# An antibody Fv against an Nmd3 N-terminal domain-containing protein

Let's begin with the surface that the antibody covered: strands bearing hydrophobic and aromatic side chains, flanked by loops and by helices presenting lysines. It belongs to our target, an Nmd3 N-terminal domain-containing protein from Candidatus Spechtbacteria.

Target sequence: MENGIPSQPPRGNFGDFPQPKKDEQEFGPAKKDIIMCPACSAVYFEKSWHHYLEEYKYLNSEKDIRFELCPADEMKKKGLFEGQVTIENIPRGKGKEILNQIQNIGERAYKRDVLDRILDFHYLGDKIEVKTSENQLAISIAKEVSHAHKGSDMEVKFSEEEDVTRVRVWWTE

Starting antibody: VH: EVQLQQSGPELVKPGASVKISCKASGYSFTDSYINWVKQSHGKNLEWIGLIDLVTGDTRYNQKFKGKATLTVDKSSRTAYMELLSLTSEDSAVYYCARIGLLPTYFDVWGAGTTVTVSS VL: DIQMTQTTSSLSASLGDRVTISCRASQDVDFLLHWYQQKPDGTVNLLIFYTDKLHSGVPSRFSGSGSGTDYSLTISNLEQEDIATYFCQQSYDLPRTFGGGTKLEIK

Computed backbone of the complex, before any changes:
């Protein structure tokens, strides 16, 4: 029975998610708060946020589901982020590989933790800007790009005032 | 799985305005941008602008500033475009299209909404 | 604004043919060039993104190539379902811009 929980994640982009053990639910979902993010369908229960899984459908058949933005989408709505990567002066032909790297890193992070993801992305001209919910994701993106592309420079700066890590990767010609 | 459902055809008088809708259904954790594209007389496609379904932030093609206004109803995941001060040049098919978070291309398109401005 | 030009507005070909549709940008768009198919009923689908990558579900008889300012879409072994108008689009800069389209018809 569909209980207001959105359908499955997009095909092919997320892979398989961990499955909770069904027998650990001896007192049932009727005694638990269930919150769903209307933007990404992440589900809050048992004091943490989880990816939506088909098995979660049976947890909410007898109670009201509340809808609230998850912490990552709340950050996005407010224009907040913990990490930013700026990749500048990208040499011709390298952008395609860099884009694939960013996508792979972001997908791996999101698969592991529904709250660890890319919040915003811009690719215009020879410049890419990425904003992330976690500062470590920004650092990982920059490191992987810099490592794969010799001749690039990398710089990390932390702003205590903003609580933001800013990473630059660039080429000098 | 992700679909964009557009409102039906509109027949309007010159000088009036029209508001058309684009409802996103299905699941996508990173898709927050709805773009609008105009196709005049089965000819050129022109990008009008975009709106973020989560924040409501917009960006416009300068050509369409003052002509088009983009809004969103976040609770229903519905984007709207209002066209103002209609003329015969505004008669067109209007598409909504989606960009995923990292892609820079339109991966999902609505079926289009025909707007006819009768002189 | 970056102008996208598809010089051939209409193209006739026979089933089984190989056809090539050209797209030229007014400036270098790197690999950020995409192709869409618009069926006669108005339905628009992504075919090729980032110059040469096939979108999920697109038959392998479609291929893309190019660099800089010159790009091509190639359809091998033309089939009846390929009757459509084909548009290129650049995403190198804003505003996003489209070519004028190439209408493909079967002889």

Every structure and effect here came from a computational prediction of the interface, not from measurement. H: and L: mark the antibody's heavy and light chains, each numbered sequentially, and unprefixed residues are the target's. Each design was made from the best one so far, the baseline, and compared with it.

At the start, H:Leu101 and H:Leu102 lay against the stretch from Ile118 to Phe121. Three aspartates formed salt bridges: H:Asp52 with Lys76, L:Asp28 with Arg92, and L:Asp52 with Lys96.

## Around the lysine-bearing helices

The first design, H:F29Y in CDR-H1, was predicted to make binding no different. The phenylalanine had grazed Cys40, and tyrosine only brushed Ala39 and Cys40, so its hydroxyl apparently added little.

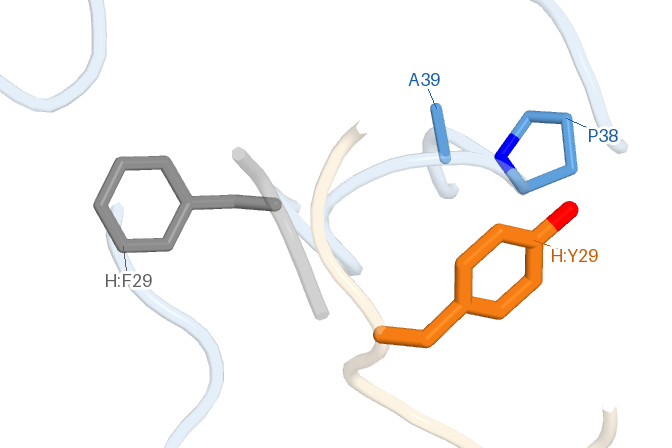
H:F29Y near Pro38 and Ala39, with the old binder overlaid on the new pose, the old side chain gray, the new one orange and target residues blue. Only one of the repeated predictions is pictured each time, with dashes for its possible hydrogen bonds; some don't hold up in repeat predictions, and the text doesn't count them.

For predicted binding, H:V54M + L:K53L was severely detrimental. H:Val54 in CDR-H2 had rested on Lys77, and L:Lys53 in CDR-L2 on Lys96. The variant could not be placed reliably, so its contacts offered no explanation, and neither substitution could be singled out.

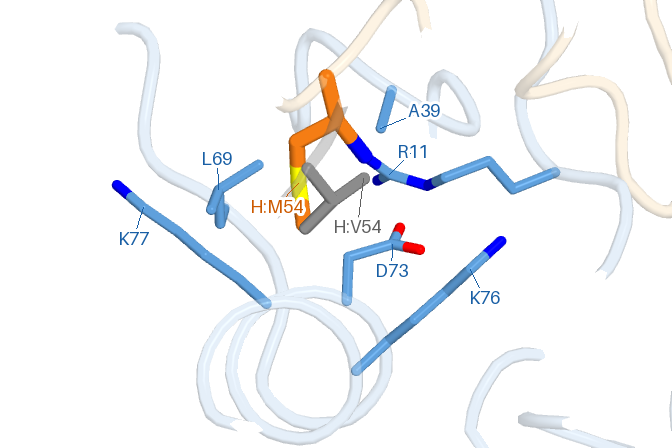
H:V54M with Leu69, Asp73, Lys76 and Lys77.

The computed effect of L:F31N, in CDR-L1, was strongly unfavorable. The ring had lain against Gly95, Lys96, Leu99 and Tyr123, and without it no dependable pose emerged. A small polar amide probably could not cover that largely nonpolar patch.

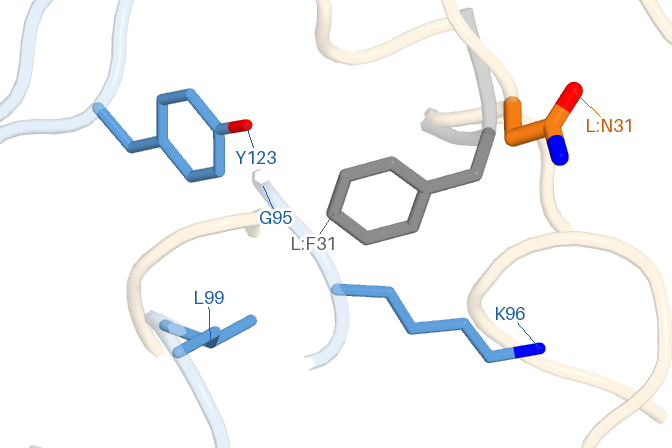
L:F31N overlaid on the earlier pose, with Gly95, Lys96, Leu99 and Tyr123.

Following H:F29S + H:T55E, the target was expected to be bound far worse than by the baseline. In a shifted pose, the serine met Lys76. H:Thr55 in CDR-H2 had touched Lys76 and Lys77, but glutamate found no lasting partner despite its complementary charge. The hydrogen bond from H:Tyr33 to Asp120 also disappeared.

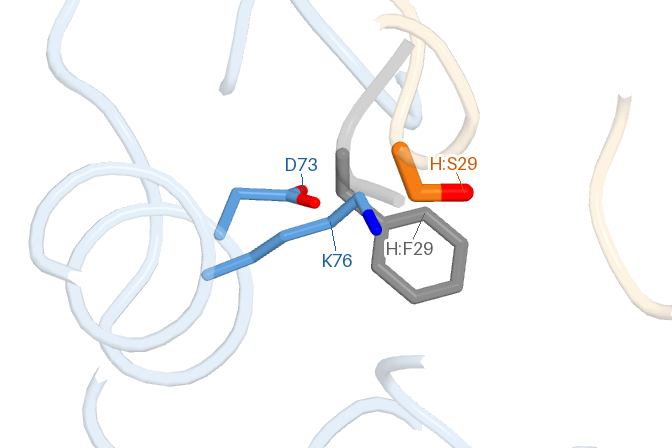
H:F29S with Asp73 and Lys76, the old binder overlaid on the new pose.

## The strands and neighboring loops

On this prediction, L:Y92W in CDR-L3 made binding stronger, and it became the baseline. Tryptophan kept the tyrosine's backbone hydrogen bond and packing with Gly125 while also reaching Arg92 and Asp126, plausibly because its broader ring spanned both loops. The pose moved, and H:Thr30 gained contact with Ala39 and a hydrogen bond to Asp73.

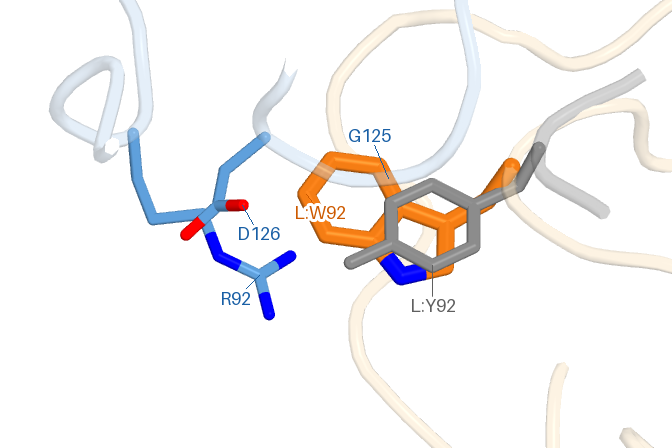
L:Y92W with Arg92, Gly125 and Asp126.

For modelled binding, H:D31F in CDR-H1 was detrimental. The aspartate had only skimmed Lys76, whereas phenylalanine settled on Ile118. But the antibody shifted, H:Thr30 lost Ala39 and Asp73, and H:Leu101 lost Asp120. In this setting, the new contact seemed to cost more than it brought.

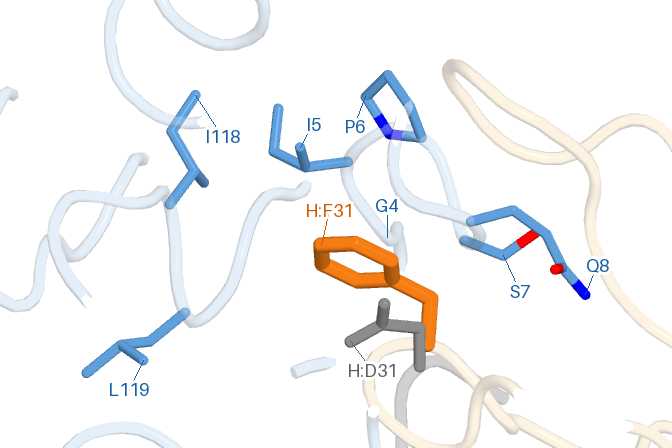
H:D31F with Ile118, Leu119 and the stretch from Gly4 to Gln8.

The predicted effect of H:L101F + L:D30E was highly unfavorable. In CDR-H3, the leucine had covered Ile118, Asp120 and Phe121; phenylalanine lay instead on Gln103, Gly106 and Glu107. In CDR-L1, glutamate kept the aspartate's hydrogen bond to Gly93 and added contact with Arg92. H:Thr30 again lost its partners as the pose changed. The ring may have been too bulky, though it was not tested alone.

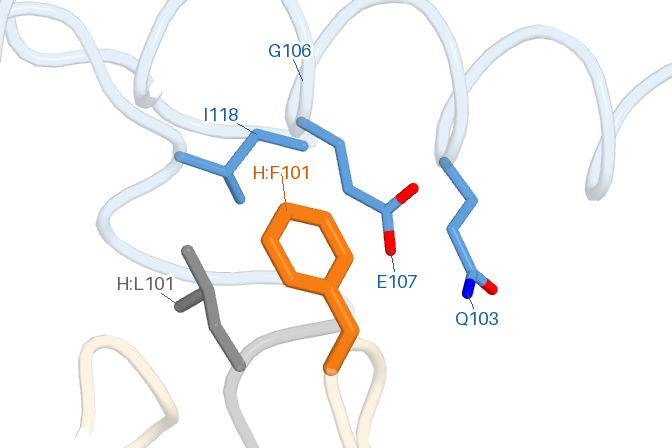
H:L101F with Gln103, Gly106, Glu107 and Ile118, the old binder overlaid on the new pose.

## The heavy-chain loops and their light-chain neighbors

With H:S28N + H:V54L + H:P103Q, the target was predicted to be bound better, and all three substitutions entered the baseline. In CDR-H1, asparagine sat against Cys40, where serine had only grazed Ile5. Leucine kept valine's contacts with Lys76 and Lys77, whose long carbon chains can suit a nonpolar partner. In CDR-H3, glutamine brushed Asn3, whereas proline had lacked a stable partner. H:Thr30 also gained packing against Asp73. The credit could not be divided.

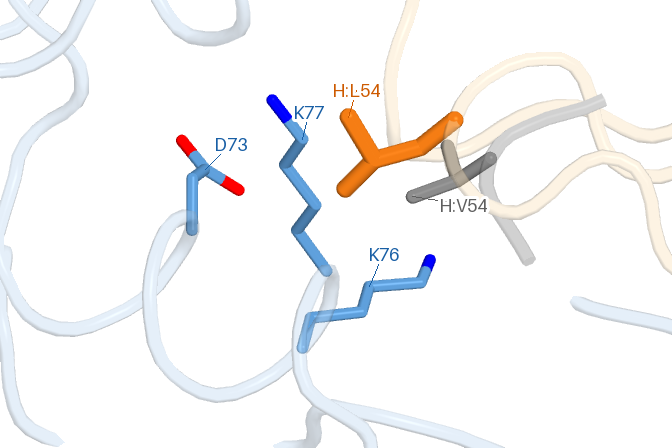
H:V54L with Asp73, Lys76 and Lys77.

H:L102A + L:S91P made computed binding much weaker. In CDR-H3, alanine kept Gln103 and Phe121 but exchanged Ile118 for Ile102. In CDR-L3, proline hardly met Tyr123, like the serine before it. The pose shifted, loosening H:Thr30 from Asp73 and Lys76. Either lost bulk or a constrained backbone could have been responsible.

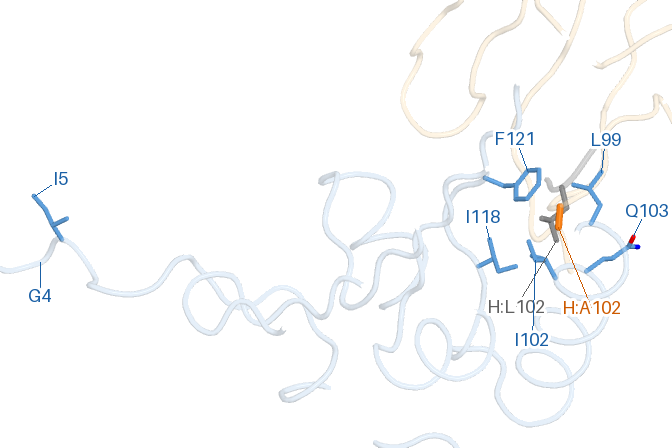
H:L102A with Ile102, Gln103, Ile118 and Phe121.

For predicted binding, H:T30I + H:D31T + H:L102N was neutral, and the baseline stayed. Isoleucine traded hydrogen bonds with Asp73 and Lys76 for packing on Cys40 and Tyr110. H:Thr31 bonded to the backbone of Leu119, while H:Asn102 retained only Phe121. Gains and losses may have cancelled.

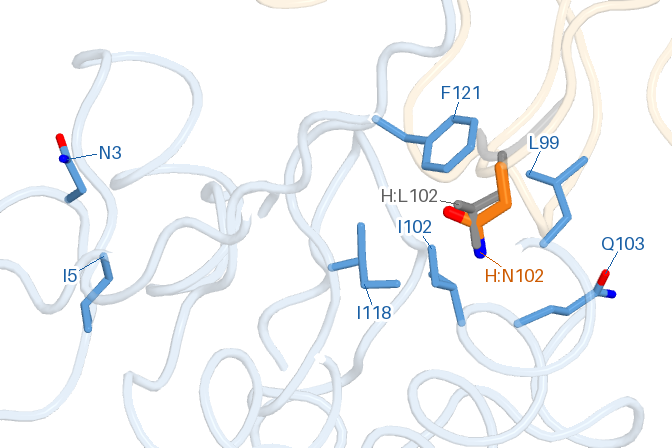
H:L102N with Gln103, Ile118 and Phe121.

The modelled effect of H:I99L + L:L94S was essentially null, and neither was kept. Position H:99 in CDR-H3 had no persistent contact either way, and serine in CDR-L3 still met Leu124, as leucine had. A hydrogen bond from H:Arg59 to His122, gained as the pose moved, perhaps offset the smaller side chain.

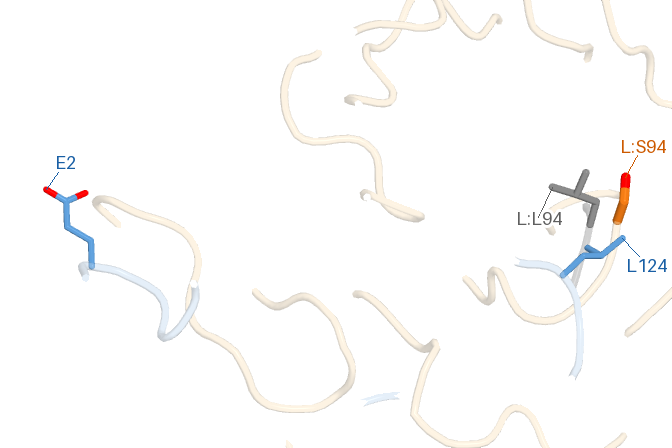
L:L94S with Glu2 and Leu124.

Following H:L54F, the target was expected to be bound about as well as before, so leucine stayed. The ring rested on the same Lys76 and Lys77, while framework residue H:Arg77 lost its hydrogen bond to Pro38. Extra bulk apparently offered no net gain.

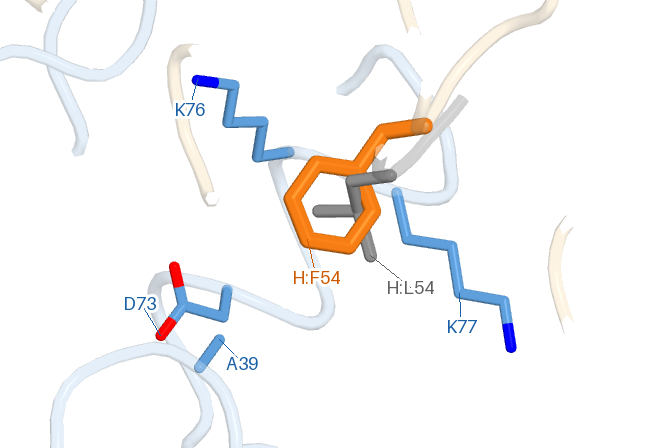
H:L54F with Ala39, Asp73, Lys76 and Lys77.

H:Y27K + L:Y50I + L:D93H was predicted to make binding far weaker. H:Tyr27 in CDR-H1 had leaned on Pro9, L:Tyr50 in CDR-L2 had engaged Lys96 and Leu99, and L:Asp93 in CDR-L3 had scarcely reached Leu124. Losing two aromatic rings was a plausible cause, but there was no trustworthy pose to check.

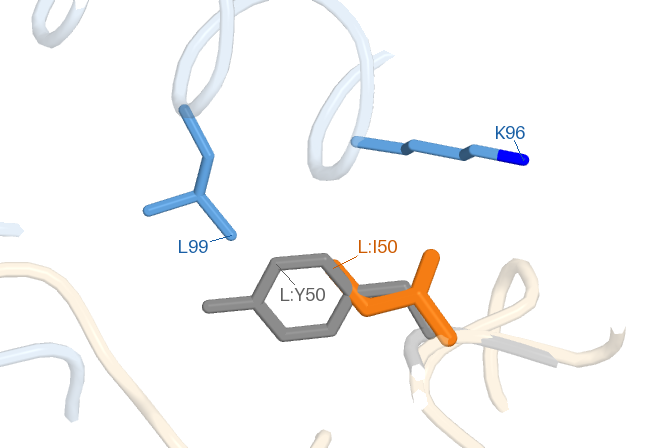
L:Y50I with Lys96 and Leu99.

## CDR-H1 and CDR-L1

For computed binding, H:D31F + H:G100L was beneficial, and the pair joined the baseline. Where aspartate had skimmed Lys76, the ring now lay against Cys40, Tyr110 and Arg117. The pose shifted, and neighboring CDR-H1 residues gained contacts with Pro38, Ala39 and Ser41. Recall that H:D31F alone had hurt. H:Leu100, like the glycine, made no stable target contact but may have reshaped CDR-H3; the substitutions adopted in between could also have mattered.

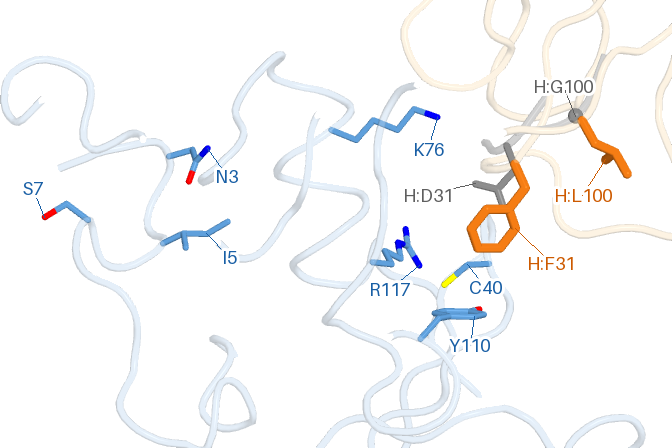
H:D31F + H:G100L with Cys40, Lys76, Tyr110 and Arg117.

The predicted effect of H:N28D + H:F29L + L:L32S was unfavorable. Aspartate gave up asparagine's hydrogen bonds to Cys40 and Ser41 and lay against Ser7, perhaps because a carboxylate lacks the amide's donor. H:Leu29 kept only the backbone bond to Ala39. In CDR-L1, serine lost Tyr123, and L:Phe31 slipped off Gly95 and Lys96. Any of these losses could have contributed.

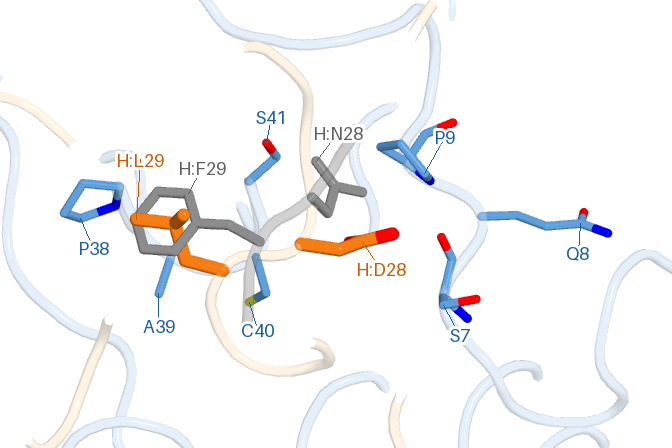
H:N28D + H:F29L with Ser7, Pro38, Ala39, Cys40 and Ser41.

After H:F29I + H:L102S + L:F31W, the target was expected to be bound worse than by the baseline. Tryptophan reached the same residues as L:Phe31, but H:Ile29 lost Pro38, H:Ser102 lost packing on Gln103 and Ile118, and H:Leu54 left Leu69. Thinner heavy-chain packing was one possible explanation.

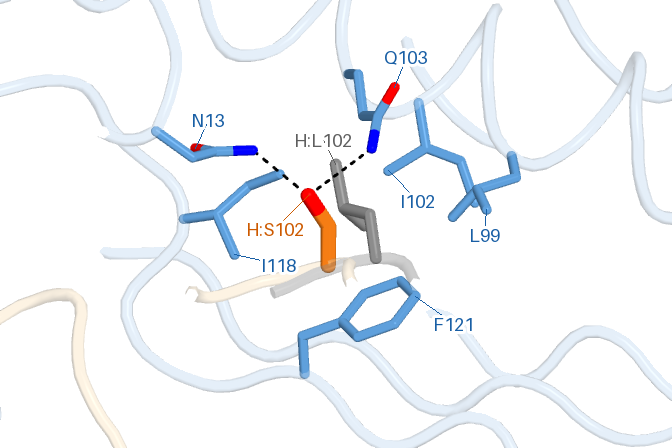
H:L102S with Gln103, Ile118 and Phe121.

On this prediction, H:T30F + L:F31T made binding much weaker. H:Thr30 had hydrogen-bonded to Ala39, Asp73 and Lys76, whereas phenylalanine merely rested on Ala39. L:Thr31 only grazed Lys96, vacating the ring's patch, and the shifted pose took H:Asn28 away from Cys40 and Ser41. Both chains appeared to lose their footing.

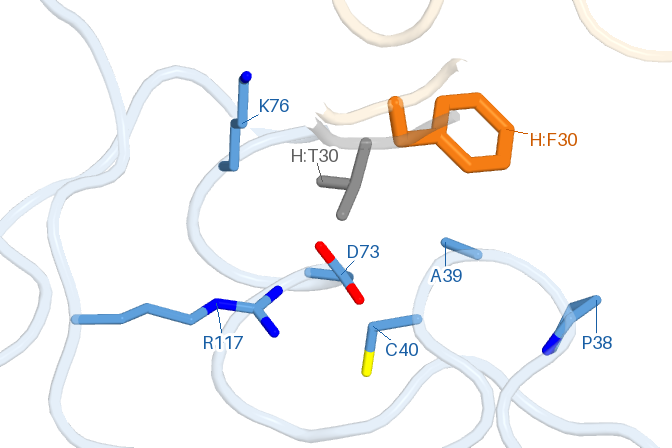
H:T30F with Ala39, Cys40, Asp73 and Lys76.

## The whole interface

The best design carried L:Y92W + H:S28N + H:V54L + H:P103Q + H:D31F + H:G100L. Its interface was modelled with confidence, and its predicted binding was far better than the starting antibody's.

Final antibody: VH: EVQLQQSGPELVKPGASVKISCKASGYNFTFSYINWVKQSHGKNLEWIGLIDLLTGDTRYNQKFKGKATLTVDKSSRTAYMELLSLTSEDSAVYYCARILLLQTYFDVWGAGTTVTVSS VL: DIQMTQTTSSLSASLGDRVTISCRASQDVDFLLHWYQQKPDGTVNLLIFYTDKLHSGVPSRFSGSGSGTDYSLTISNLEQEDIATYFCQQSWDLPRTFGGGTKLEIK

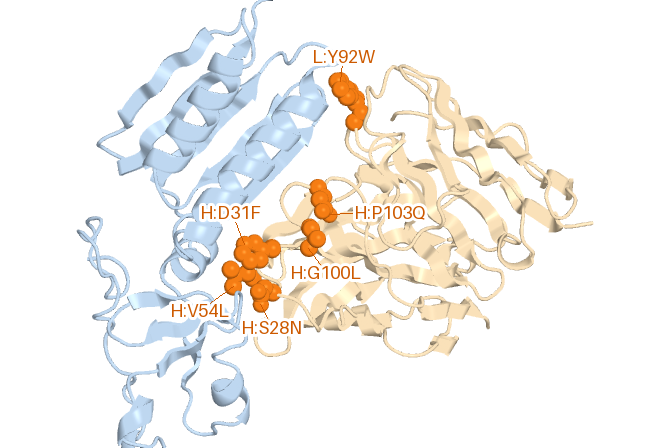
The final complex, with the target pale blue, the binder pale orange and side chains differing from the start as orange spheres.

So what did this target want? On the light chain, the predictions favored aromatic rings: phenylalanine at L:31 against Leu99 and Tyr123, and tryptophan at L:92 spanning Arg92, Gly125 and Asp126. Single substitutions supported both.

On the heavy chain, the evidence came mostly from combinations. The predictions favored a CDR-H1 fitted along Pro38 to Ser41, with hydrogen-bonding side chains at H:28 and H:30 and rings at H:29 and H:31, the last only in its later setting alongside H:Leu100. They favored leucines at H:101 and H:102 over Ile118 and Phe121, although one combination replaced both H:Thr30 and H:Leu102 without penalty. At H:54, leucine and phenylalanine served about equally. The aspartates facing Lys76, Arg92 and Lys96 remained in salt bridges but were never varied.

The predictions argued against small polar residues at L:31, against adding a charge merely because its opposite lay nearby, and against bulk that won a local contact while pulling the other loops off theirs.